Worked problems on a nanobody and its target, a DUF2294 domain-containing protein

The target is a DUF2294 domain-containing protein from Cyanobacteriota.

Target sequence: MIMTSTTSKKPTRGQLERTLSQQFQKLYREHLNHSTGKVTCQLFDDKLTIIVEDSLTQPEQLLLEESKSEIVEQMRSDLDGAIRPKIIDLVEEILGQKVIDLMSDTTLKTGRSGVVIILSGQSQPLDANKTP

Starting nanobody sequence: QVQLQESGGGLVQAGGSLRLSCAASGTISSFRWVGWYRQAPGKERELVAGIFSGVYIAYADSVKSRFTISRDNAKNTVYLQMNSLKPEDTAVYYCAAEDLKPILRTYWGQGTQVTVSS

Here is the predicted structure of the unmutated complex.
């Protein structure tokens, strides 16, 4: 018989990072019609970093193949602007903290996006209580 | 709310032509991106052709010079003229439209089957 009890339900930092990575991939798939490569999330103190591999959508890739990099820069700028509120909502929902600042950029040459987020609170995954 | 309806698919012999239509229930000219995608059995859905901002047209290498995308804003319809069809063009073809403002949203049709026999 498997033990059943009411235990602490606070997720660990690692669980939060994994959830963020999965939900960020889902966000791309559902809103940008794109399956990304690996999404790496790292939560440290009041900061969250997110790296998205293979972040360029099929339209962006196709237009880059047509040597229309200026148009792709415009398209990416529009997409990043449109997705920013969804990223903020996602992060606030999962972490239970307010987003103070969000900085992002995408490199067209390597197809990689980076996001750095500054968070408001002292809320920490349960693992943070193990600091001496 | 925007709905997209594809039509014009069917069975055709290699070398033949088909014209796909995608009728939109809303104003198609307001979309930043409108495109045709296809998905063959066991394969990932791939972009075939598209129009960005009503002006910038791009085609996948596999269909260049054979396929032409166009739109008729008065009829709220996007077309894909497919000439010199090959068996490898066999797929379900979907149209999609993306609006980035005020909220990022993509609209998809249900797809239309294109089968090219040799």

Nothing here was tested at the bench: the structures are modelled, and every effect on binding is a model's prediction. Residues are numbered sequentially along each chain, and the parent sequence is always the best design so far.

Problem 1. My supervisor asked me to check this, so I would be grateful for your help: is the R32S, W33S version of the starting nanobody, with both mutations in CDR1, a better binder than the parent sequence?

Solution. No, the two are predicted to be on par, so the parent sequence stays. In the parent, the binder's R32 forms a salt bridge with the target's D78, and W33 packs against the target's P59. Neither serine keeps a steady contact. Nearby, F52 picks up P59 but loses I71, and A58 loses L63. The inference is that the charge pair and the aromatic ring add little net binding in this setting.

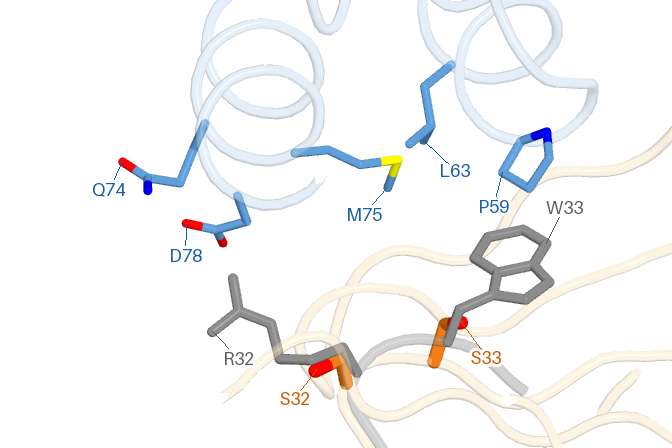
Close-up of R32S and W33S, with the old side chains gray, the new ones orange, and target residues P59, L63, Q74, M75 and D78 blue. Only one of the repeated predictions is pictured each time, with dashes for its possible hydrogen bonds; only those that persist from model to model count as bonds in the text.

Problem 2. I wonder if you could help me understand the effect of S53N in CDR2 together with I103P in CDR3 on how well the binder recognises the target.

Solution. Recognition is predicted to improve, and both mutations carry forward into a new parent sequence. S53 and I103 have no steady contact with the target. N53 now grazes Q74, while the backbone of P103 hydrogen-bonds to K86. Elsewhere in CDR3, L100 gains packing on M75 and P102 on A82. The added CDR3 contacts probably help, but the two mutations are not separated, so neither can claim the gain.

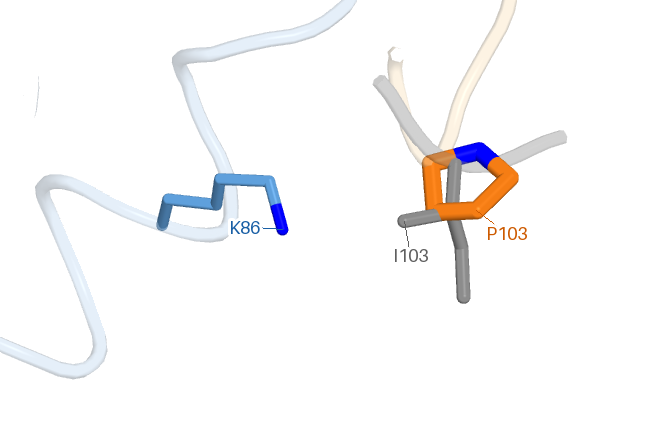
Close-up of I103P beside target residue K86.

Problem 3. Would you expect V55D in CDR2 plus E98Q in CDR3 to loosen this binder's hold on the target?

Solution. No, the hold is predicted to tighten, and both mutations join the parent sequence. Position 55 has no steady contact before or after. E98 has none either, but Q98 lightly touches H31 and L32. Around them, R32 gains M75, Y37 gains Q58 and F52 gains P59, while W33 loses M75, F52 loses I71 and A58 loses L63. Uncharged glutamine may sit more easily than glutamate beside greasy L32, though the pair is scored only together.

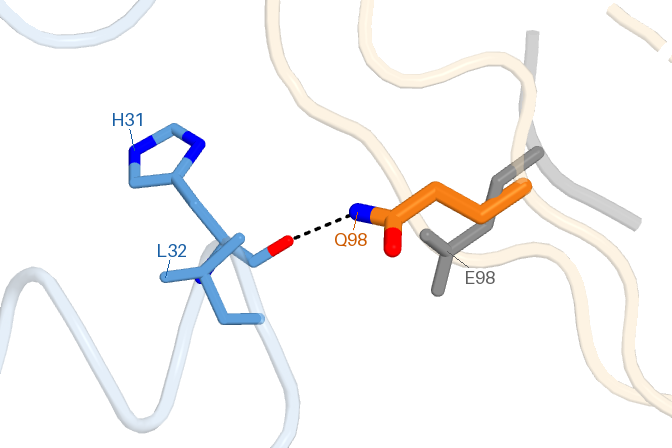
Close-up of E98Q with target residues H31 and L32.

Problem 4. Classify the Y56R, A58S variant, with both mutations in CDR2, as affinity-enhancing, affinity-reducing, or neutral toward the target.

Solution. Affinity-reducing, by a large predicted margin; the parent sequence is kept. Y56 packs on L63, E66, K68 and I71 and hydrogen-bonds to E66, whereas R56 keeps only I71. A58 packs on L62 and E66; S58 still packs on L62 but meets E66 through a hydrogen bond. F52 trades P59 for I71 and Q74, W33 gains M75, R32 loses M75, and Y37 loses Q58. A polar serine against L62 is one possible cost, but this design cannot say which mutation does the harm.

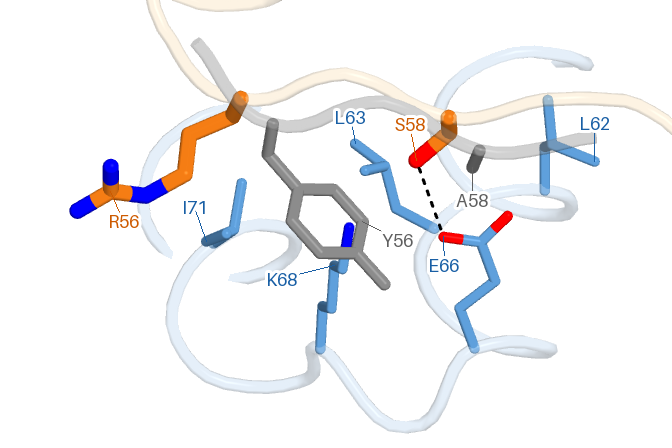
Close-up of Y56R and A58S with target residues L62, L63, E66, K68 and I71.

Problem 5. Describe the binding consequence of combining R32L in CDR1 with K101I in CDR3.

Solution. None, according to the prediction, and the parent sequence stays. R32 now hydrogen-bonds to Q74, packs on Q74 and M75, and pairs with the opposite charge of D78; L32 packs on M75 and L79 instead. K101 only grazes A82, and I101 has no steady contact. L100 gains D78 and T106 gains N33, while Y56 loses its packing on E66. As in Problem 1, losing the salt bridge costs nothing visible, which suggests that it is dispensable in these settings.

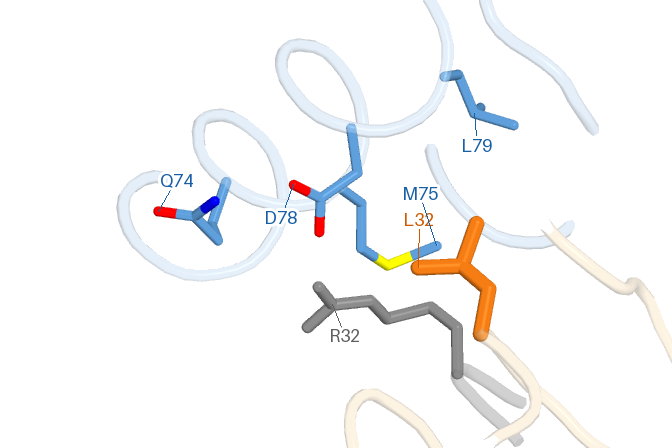
Close-up of R32L with target residues Q74, M75, D78 and L79.

Problem 6. Is Y56Q in CDR2, made together with R105Q in CDR3, a gain-of-affinity substitution?

Solution. No, predicted affinity is unchanged, and the parent sequence stays. Y56 packs on L63, E66, K68 and I71 and hydrogen-bonds to E66. Q56 retains the packing on I71 and hydrogen-bonds to K68. Position 105 has no steady contact either way, and F52 loses L62. The inference is that an aromatic ring is not essential at position 56.

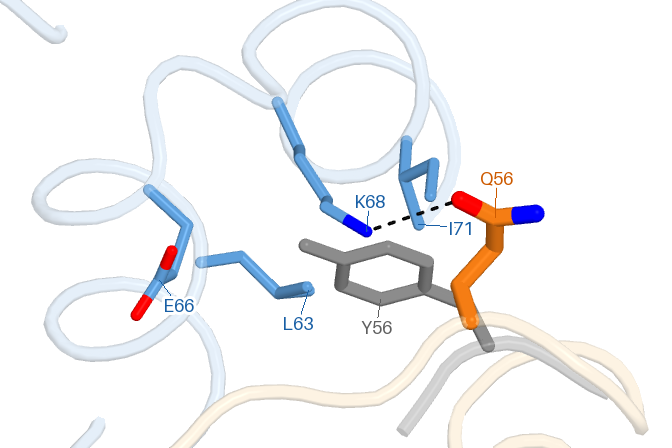
Close-up of Y56Q with target residues L63, E66, K68 and I71.

Problem 7. A colleague would like a second opinion: is the P102L, L104Y version, with both mutations in CDR3, a better binder than the parent sequence?

Solution. No, it is predicted to be a poorer binder, so the parent sequence stands. P102 packs on A82, which L102 only grazes. L104 packs on L32, A82 and I83; Y104 keeps A82, loses the other two and meets D78. Y56 also loses I71. Tyrosine is bulkier and more polar than leucine, so it may suit this greasy patch less well, though P102L could contribute.

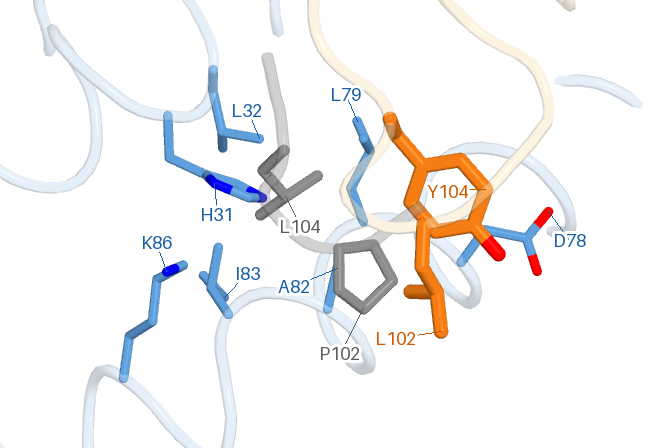
Close-up of P102L and L104Y with target residues H31, L32, D78, L79, A82, I83 and K86.

Problem 8. What do F52V and N53M, neighbours in CDR2, do to the binder's recognition of the target?

Solution. Recognition is predicted to suffer badly, and the parent sequence stays. F52 packs on P59, L62 and L63, while V52 reaches only L63 and M75. N53 grazes I71 and Q74; M53 packs on Q74 and M75. A58 gains L63, L100 gains D78 and L104 gains K86, but Y37 loses Q58, and Y56 loses both L63 and its hydrogen bond to E66. Valine is much smaller than phenylalanine and probably covers too little of the greasy surface, though N53M is not cleared.

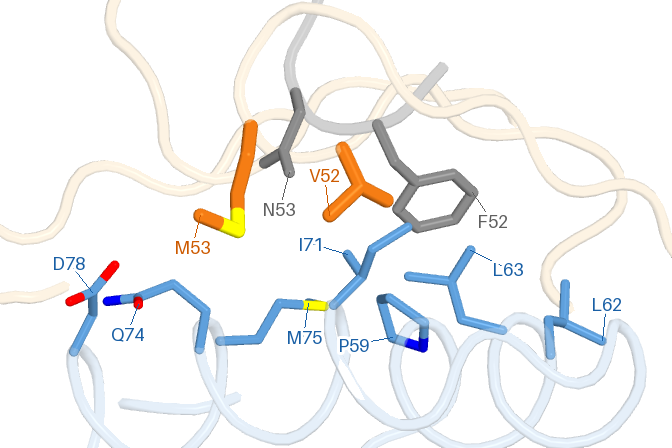
Close-up of F52V and N53M with target residues P59, L62, L63, I71, Q74, M75 and D78.

Problem 9. Would Y56R in CDR2 with P102Y in CDR3 be expected to weaken the binder's grip on the target?

Solution. No, the grip is predicted to tighten, and both mutations enter the parent sequence. The contacts at the mutated positions do not explain it: R56 keeps only I71 from tyrosine's wider set, and Y102 loses A82. Nearby, however, P103 gains D78 and A82, and L104 gains K86, which may compensate. Y56R also appears in the much weaker design of Problem 4, so it is not harmful in every setting, and suspicion there shifts towards A58S.

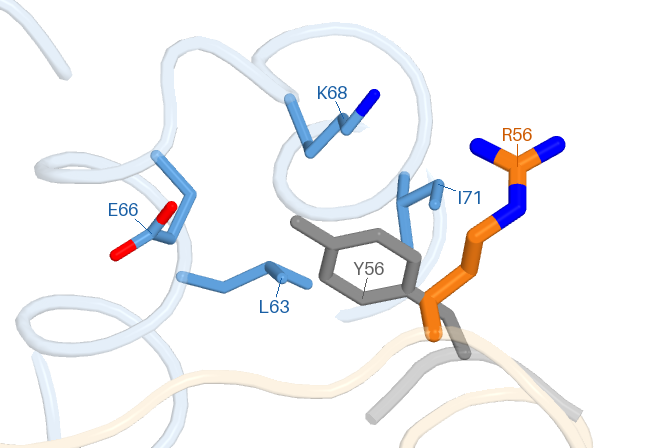
Close-up of Y56R with target residues L63, E66, K68 and I71.

Problem 10. Classify the W33Y (CDR1), L104N (CDR3) variant as affinity-enhancing, affinity-reducing, or neutral.

Solution. Affinity-reducing, with a large predicted loss; the parent sequence is retained. Y33 still packs on P59, as W33 does. L104 packs on H31, A82 and K86, but N104 keeps only A82. Asparagine is polar and offers less greasy surface than leucine, so L104N is the likelier culprit, although the pair is not separated.

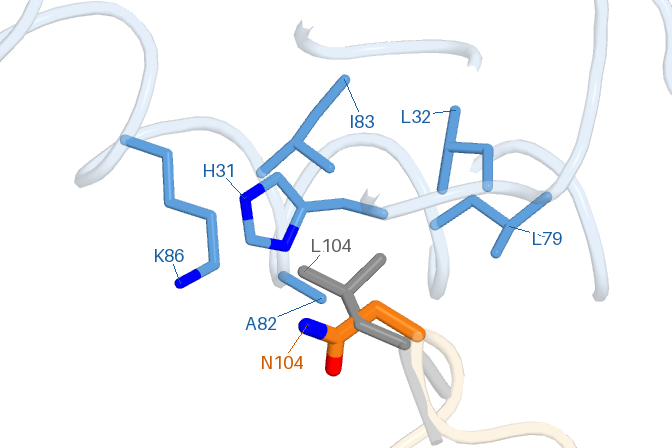
Close-up of L104N with target residues H31, L32, L79, A82, I83 and K86.

Problem 11. What is the binding consequence of F52E with A58V, both in CDR2?

Solution. Decline, and a steep one by prediction, so the parent sequence stays. F52 packs on P59, L62, L63 and M75, and A58 on L62 and E66. The model cannot place the variant reliably, so it offers no new contacts to read. A negative charge in place of phenylalanine is plausibly costly against so greasy a surface, but A58V may share the blame.

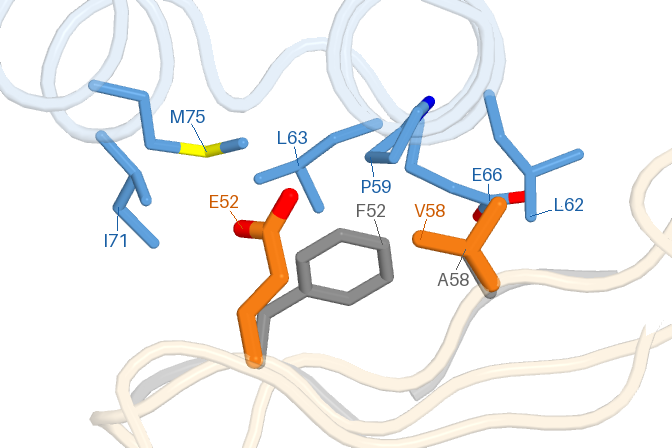
Close-up of F52E and A58V, with the variant laid onto the earlier design's pose and target residues P59, L62, L63, E66, I71 and M75 drawn.

Problem 12. Is Y59M in CDR2 plus L104K in CDR3 a gain-of-affinity change?

Solution. No, it is predicted to reduce affinity severely, and the parent sequence stays. Position 59 touches L62 and E66 only lightly, with either side chain. L104 packs on H31, A82 and K86, while K104 merely brushes H31 and D78. F52 also loses M75 and P103 loses D78, though D61 is no longer close to the like charge of E65. Lysine brings a positive charge to a greasy spot near the target's own K86, a probable reason for the loss.

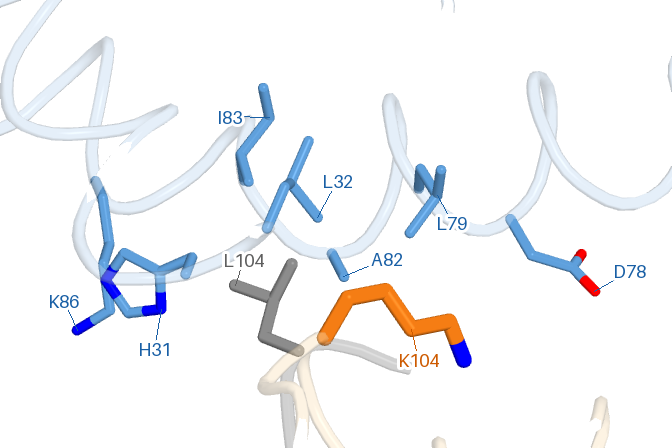
Close-up of L104K with target residues H31, L32, D78, L79, A82, I83 and K86.

Problem 13. Could you check whether the Y59V (CDR2), T106A (CDR3) version is a better binder than the parent sequence?

Solution. No, they are predicted to be on par, and the parent sequence is kept. V59 makes the same light touches to L62 and E66 as Y59. T106 hydrogen-bonds to N33, and A106 has no steady contact. That bond therefore seems to add little net binding, and position 59 seems to tolerate a smaller greasy residue.

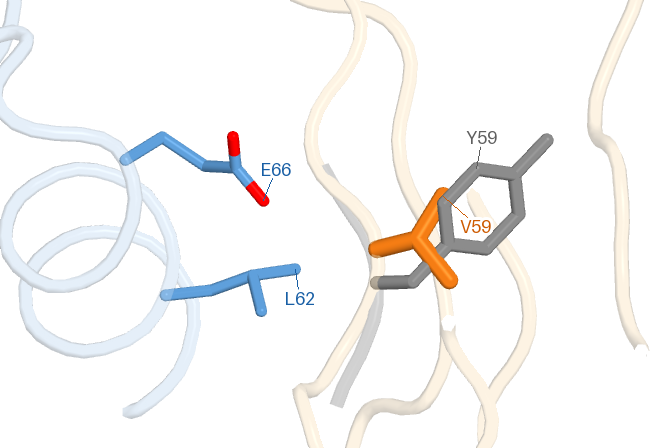
Close-up of Y59V with target residues L62 and E66.

Problem 14. How do A58I in CDR2 and T106G in CDR3 together affect recognition of the target?

Solution. Recognition is predicted to suffer greatly, and the parent sequence stays. I58 still packs on L62 and E66, as A58 does, but the whole binding pose shifts. G106 loses the hydrogen bond to N33, a loss that did no visible harm in Problem 13. Suspicion therefore leans towards isoleucine, which may be too large for the space alanine occupies.

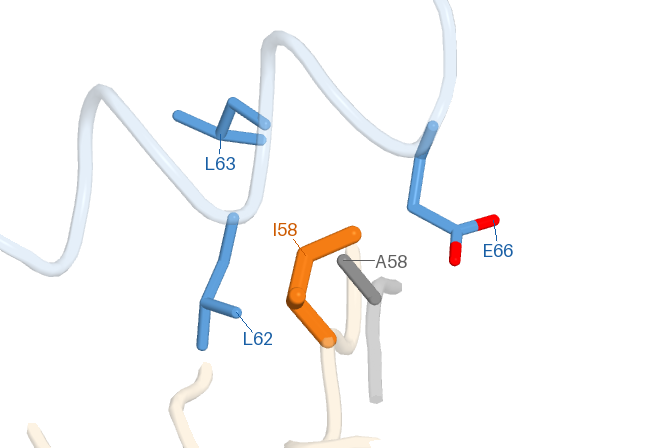
Close-up of A58I with target residues L62, L63 and E66.

Problem 15. Would you expect W33Q in CDR1 with F52W in CDR2 to loosen the binder's hold?

Solution. Yes, it is predicted to loosen considerably, so the parent sequence remains. W33 packs on P59, and F52 on P59, L62, L63 and M75. The variant has no trustworthy modelled pose, so its contacts cannot be compared. Tryptophan is aromatic and greasy like phenylalanine but larger, so size may matter at position 52; W33Q could also contribute.

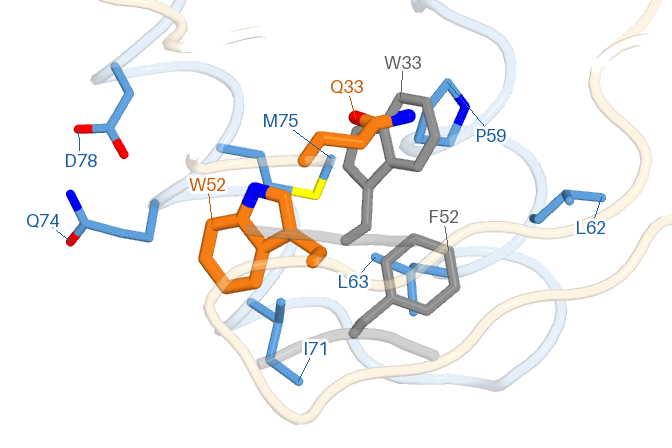
Close-up of W33Q and F52W with target residues P59, L62, L63, I71, Q74, M75 and D78.

Problem 16. Classify the L104E, T106S variant, with both mutations in CDR3, by its effect on affinity.

Solution. Affinity-reducing, again by a wide predicted margin; the parent sequence stays. E104 keeps the packing of L104 on A82 and K86 but loses H31. S106 loses the hydrogen bond to N33, while P103 gains L79. Glutamate's charge is opposite to that of K86, yet this does not rescue the design, perhaps because a charged group sits poorly beside A82.

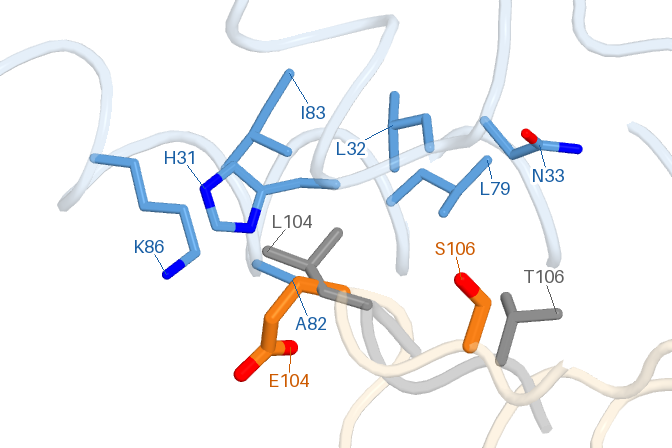
Close-up of L104E and T106S with target residues H31, L32, N33, L79, A82, I83 and K86.

Problem 17. Describe what R32H in CDR1 and T106N in CDR3 do to binding.

Solution. Decline, by prediction, and the parent sequence stays. R32 packs on M75 and forms a salt bridge with D78, whereas H32 only skims M75. N106 gives up the hydrogen bond to N33 for a light touch on H31. These losses do not settle the matter, because R32S, R32L and T106A lost the same bonds in designs that held level.

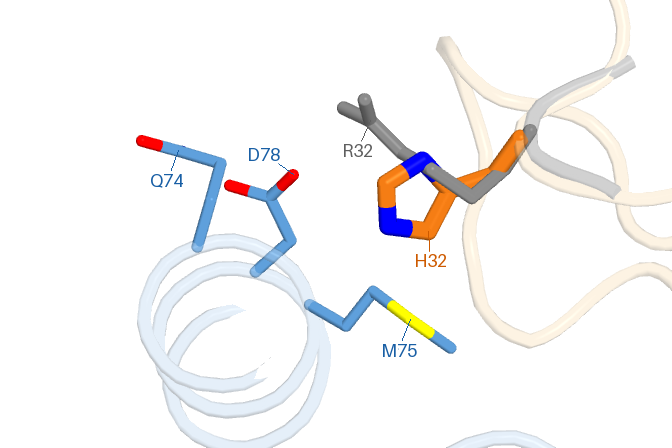
Close-up of R32H with target residues Q74, M75 and D78.

Problem 18. Is A58D with Y59D, side by side in CDR2, a gain-of-affinity change?

Solution. No, affinity is predicted to fall sharply, and the parent sequence is unchanged. A58 packs on L62 and E66, and Y59 lightly touches both. The variant has no dependable modelled pose. Two added negative charges would probably be repelled by E66 and suit L62 poorly, though the shares of the two mutations are unknown.

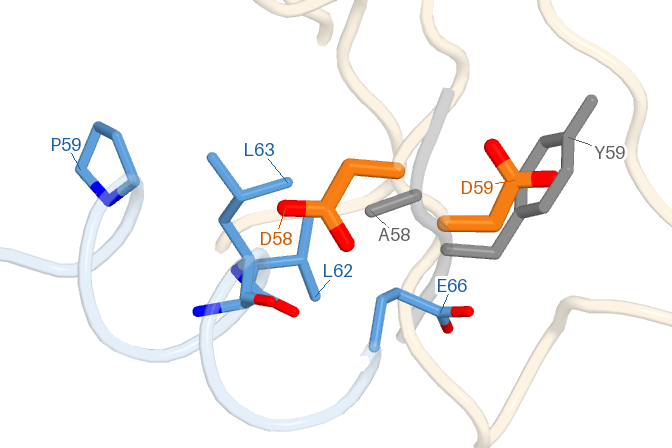
Close-up of A58D and Y59D, with the variant laid onto the earlier design's pose and target residues P59, L62, L63 and E66 drawn.

The best design overall is therefore the one from Problem 9, which carries S53N, V55D, Y56R, E98Q, P102Y and I103P. It is predicted to bind far better than the starting nanobody.

Final sequence: QVQLQESGGGLVQAGGSLRLSCAASGTISSFRWVGWYRQAPGKERELVAGIFNGDRIAYADSVKSRFTISRDNAKNTVYLQMNSLKPEDTAVYYCAAQDLKYPLRTYWGQGTQVTVSS

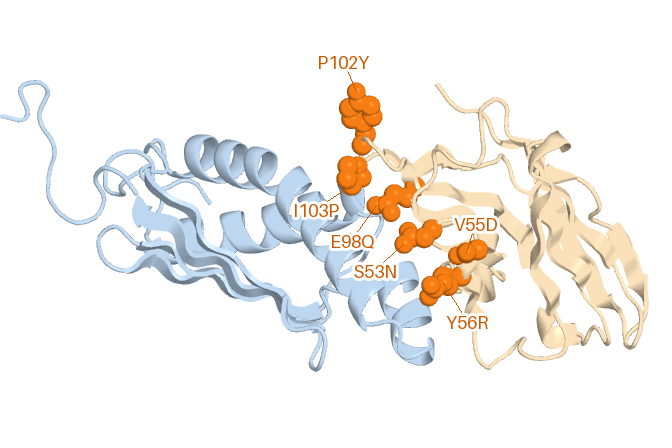
The whole final complex, with the target pale blue, the binder pale orange, and the side chains that differ from the start shown as orange spheres.

What does this target want from a binder? The predictions favor a greasy, well-fitted core. At position 52 they favor phenylalanine, which covers P59, L62, L63 and M75; designs with valine, glutamate or tryptophan there all fall far behind. At position 104 they favor leucine, beside H31, A82 and K86; designs with tyrosine, asparagine, lysine or glutamate all lose. At position 58 they favor small, uncharged alanine against L62 and E66, since designs with serine, valine, isoleucine or aspartate all fall sharply. Each of these changes came with a partner, so the pattern is consistent rather than proven.

Other positions look more forgiving. Position 56 accepts glutamine, and arginine appears there in the best design. Position 59 accepts valine, but a design with aspartate there, alongside A58D, fails badly. The salt bridge from R32 to D78 and the hydrogen bond from T106 to N33 can each be lost without visible cost, though not in every combination. Proline at 103 belongs to a pair that helps, with its backbone bonded to K86 when it is introduced.

The framework contacts were never varied: backbone hydrogen bonds from R45 and L47 to Q58, packing by L47 on Q58, P59 and L62, and a salt bridge from K64 to E66. Keeping them is the cautious choice. Above all, the predictions advise against placing charge in the greasy core, or adding negative charge near E65 and E66.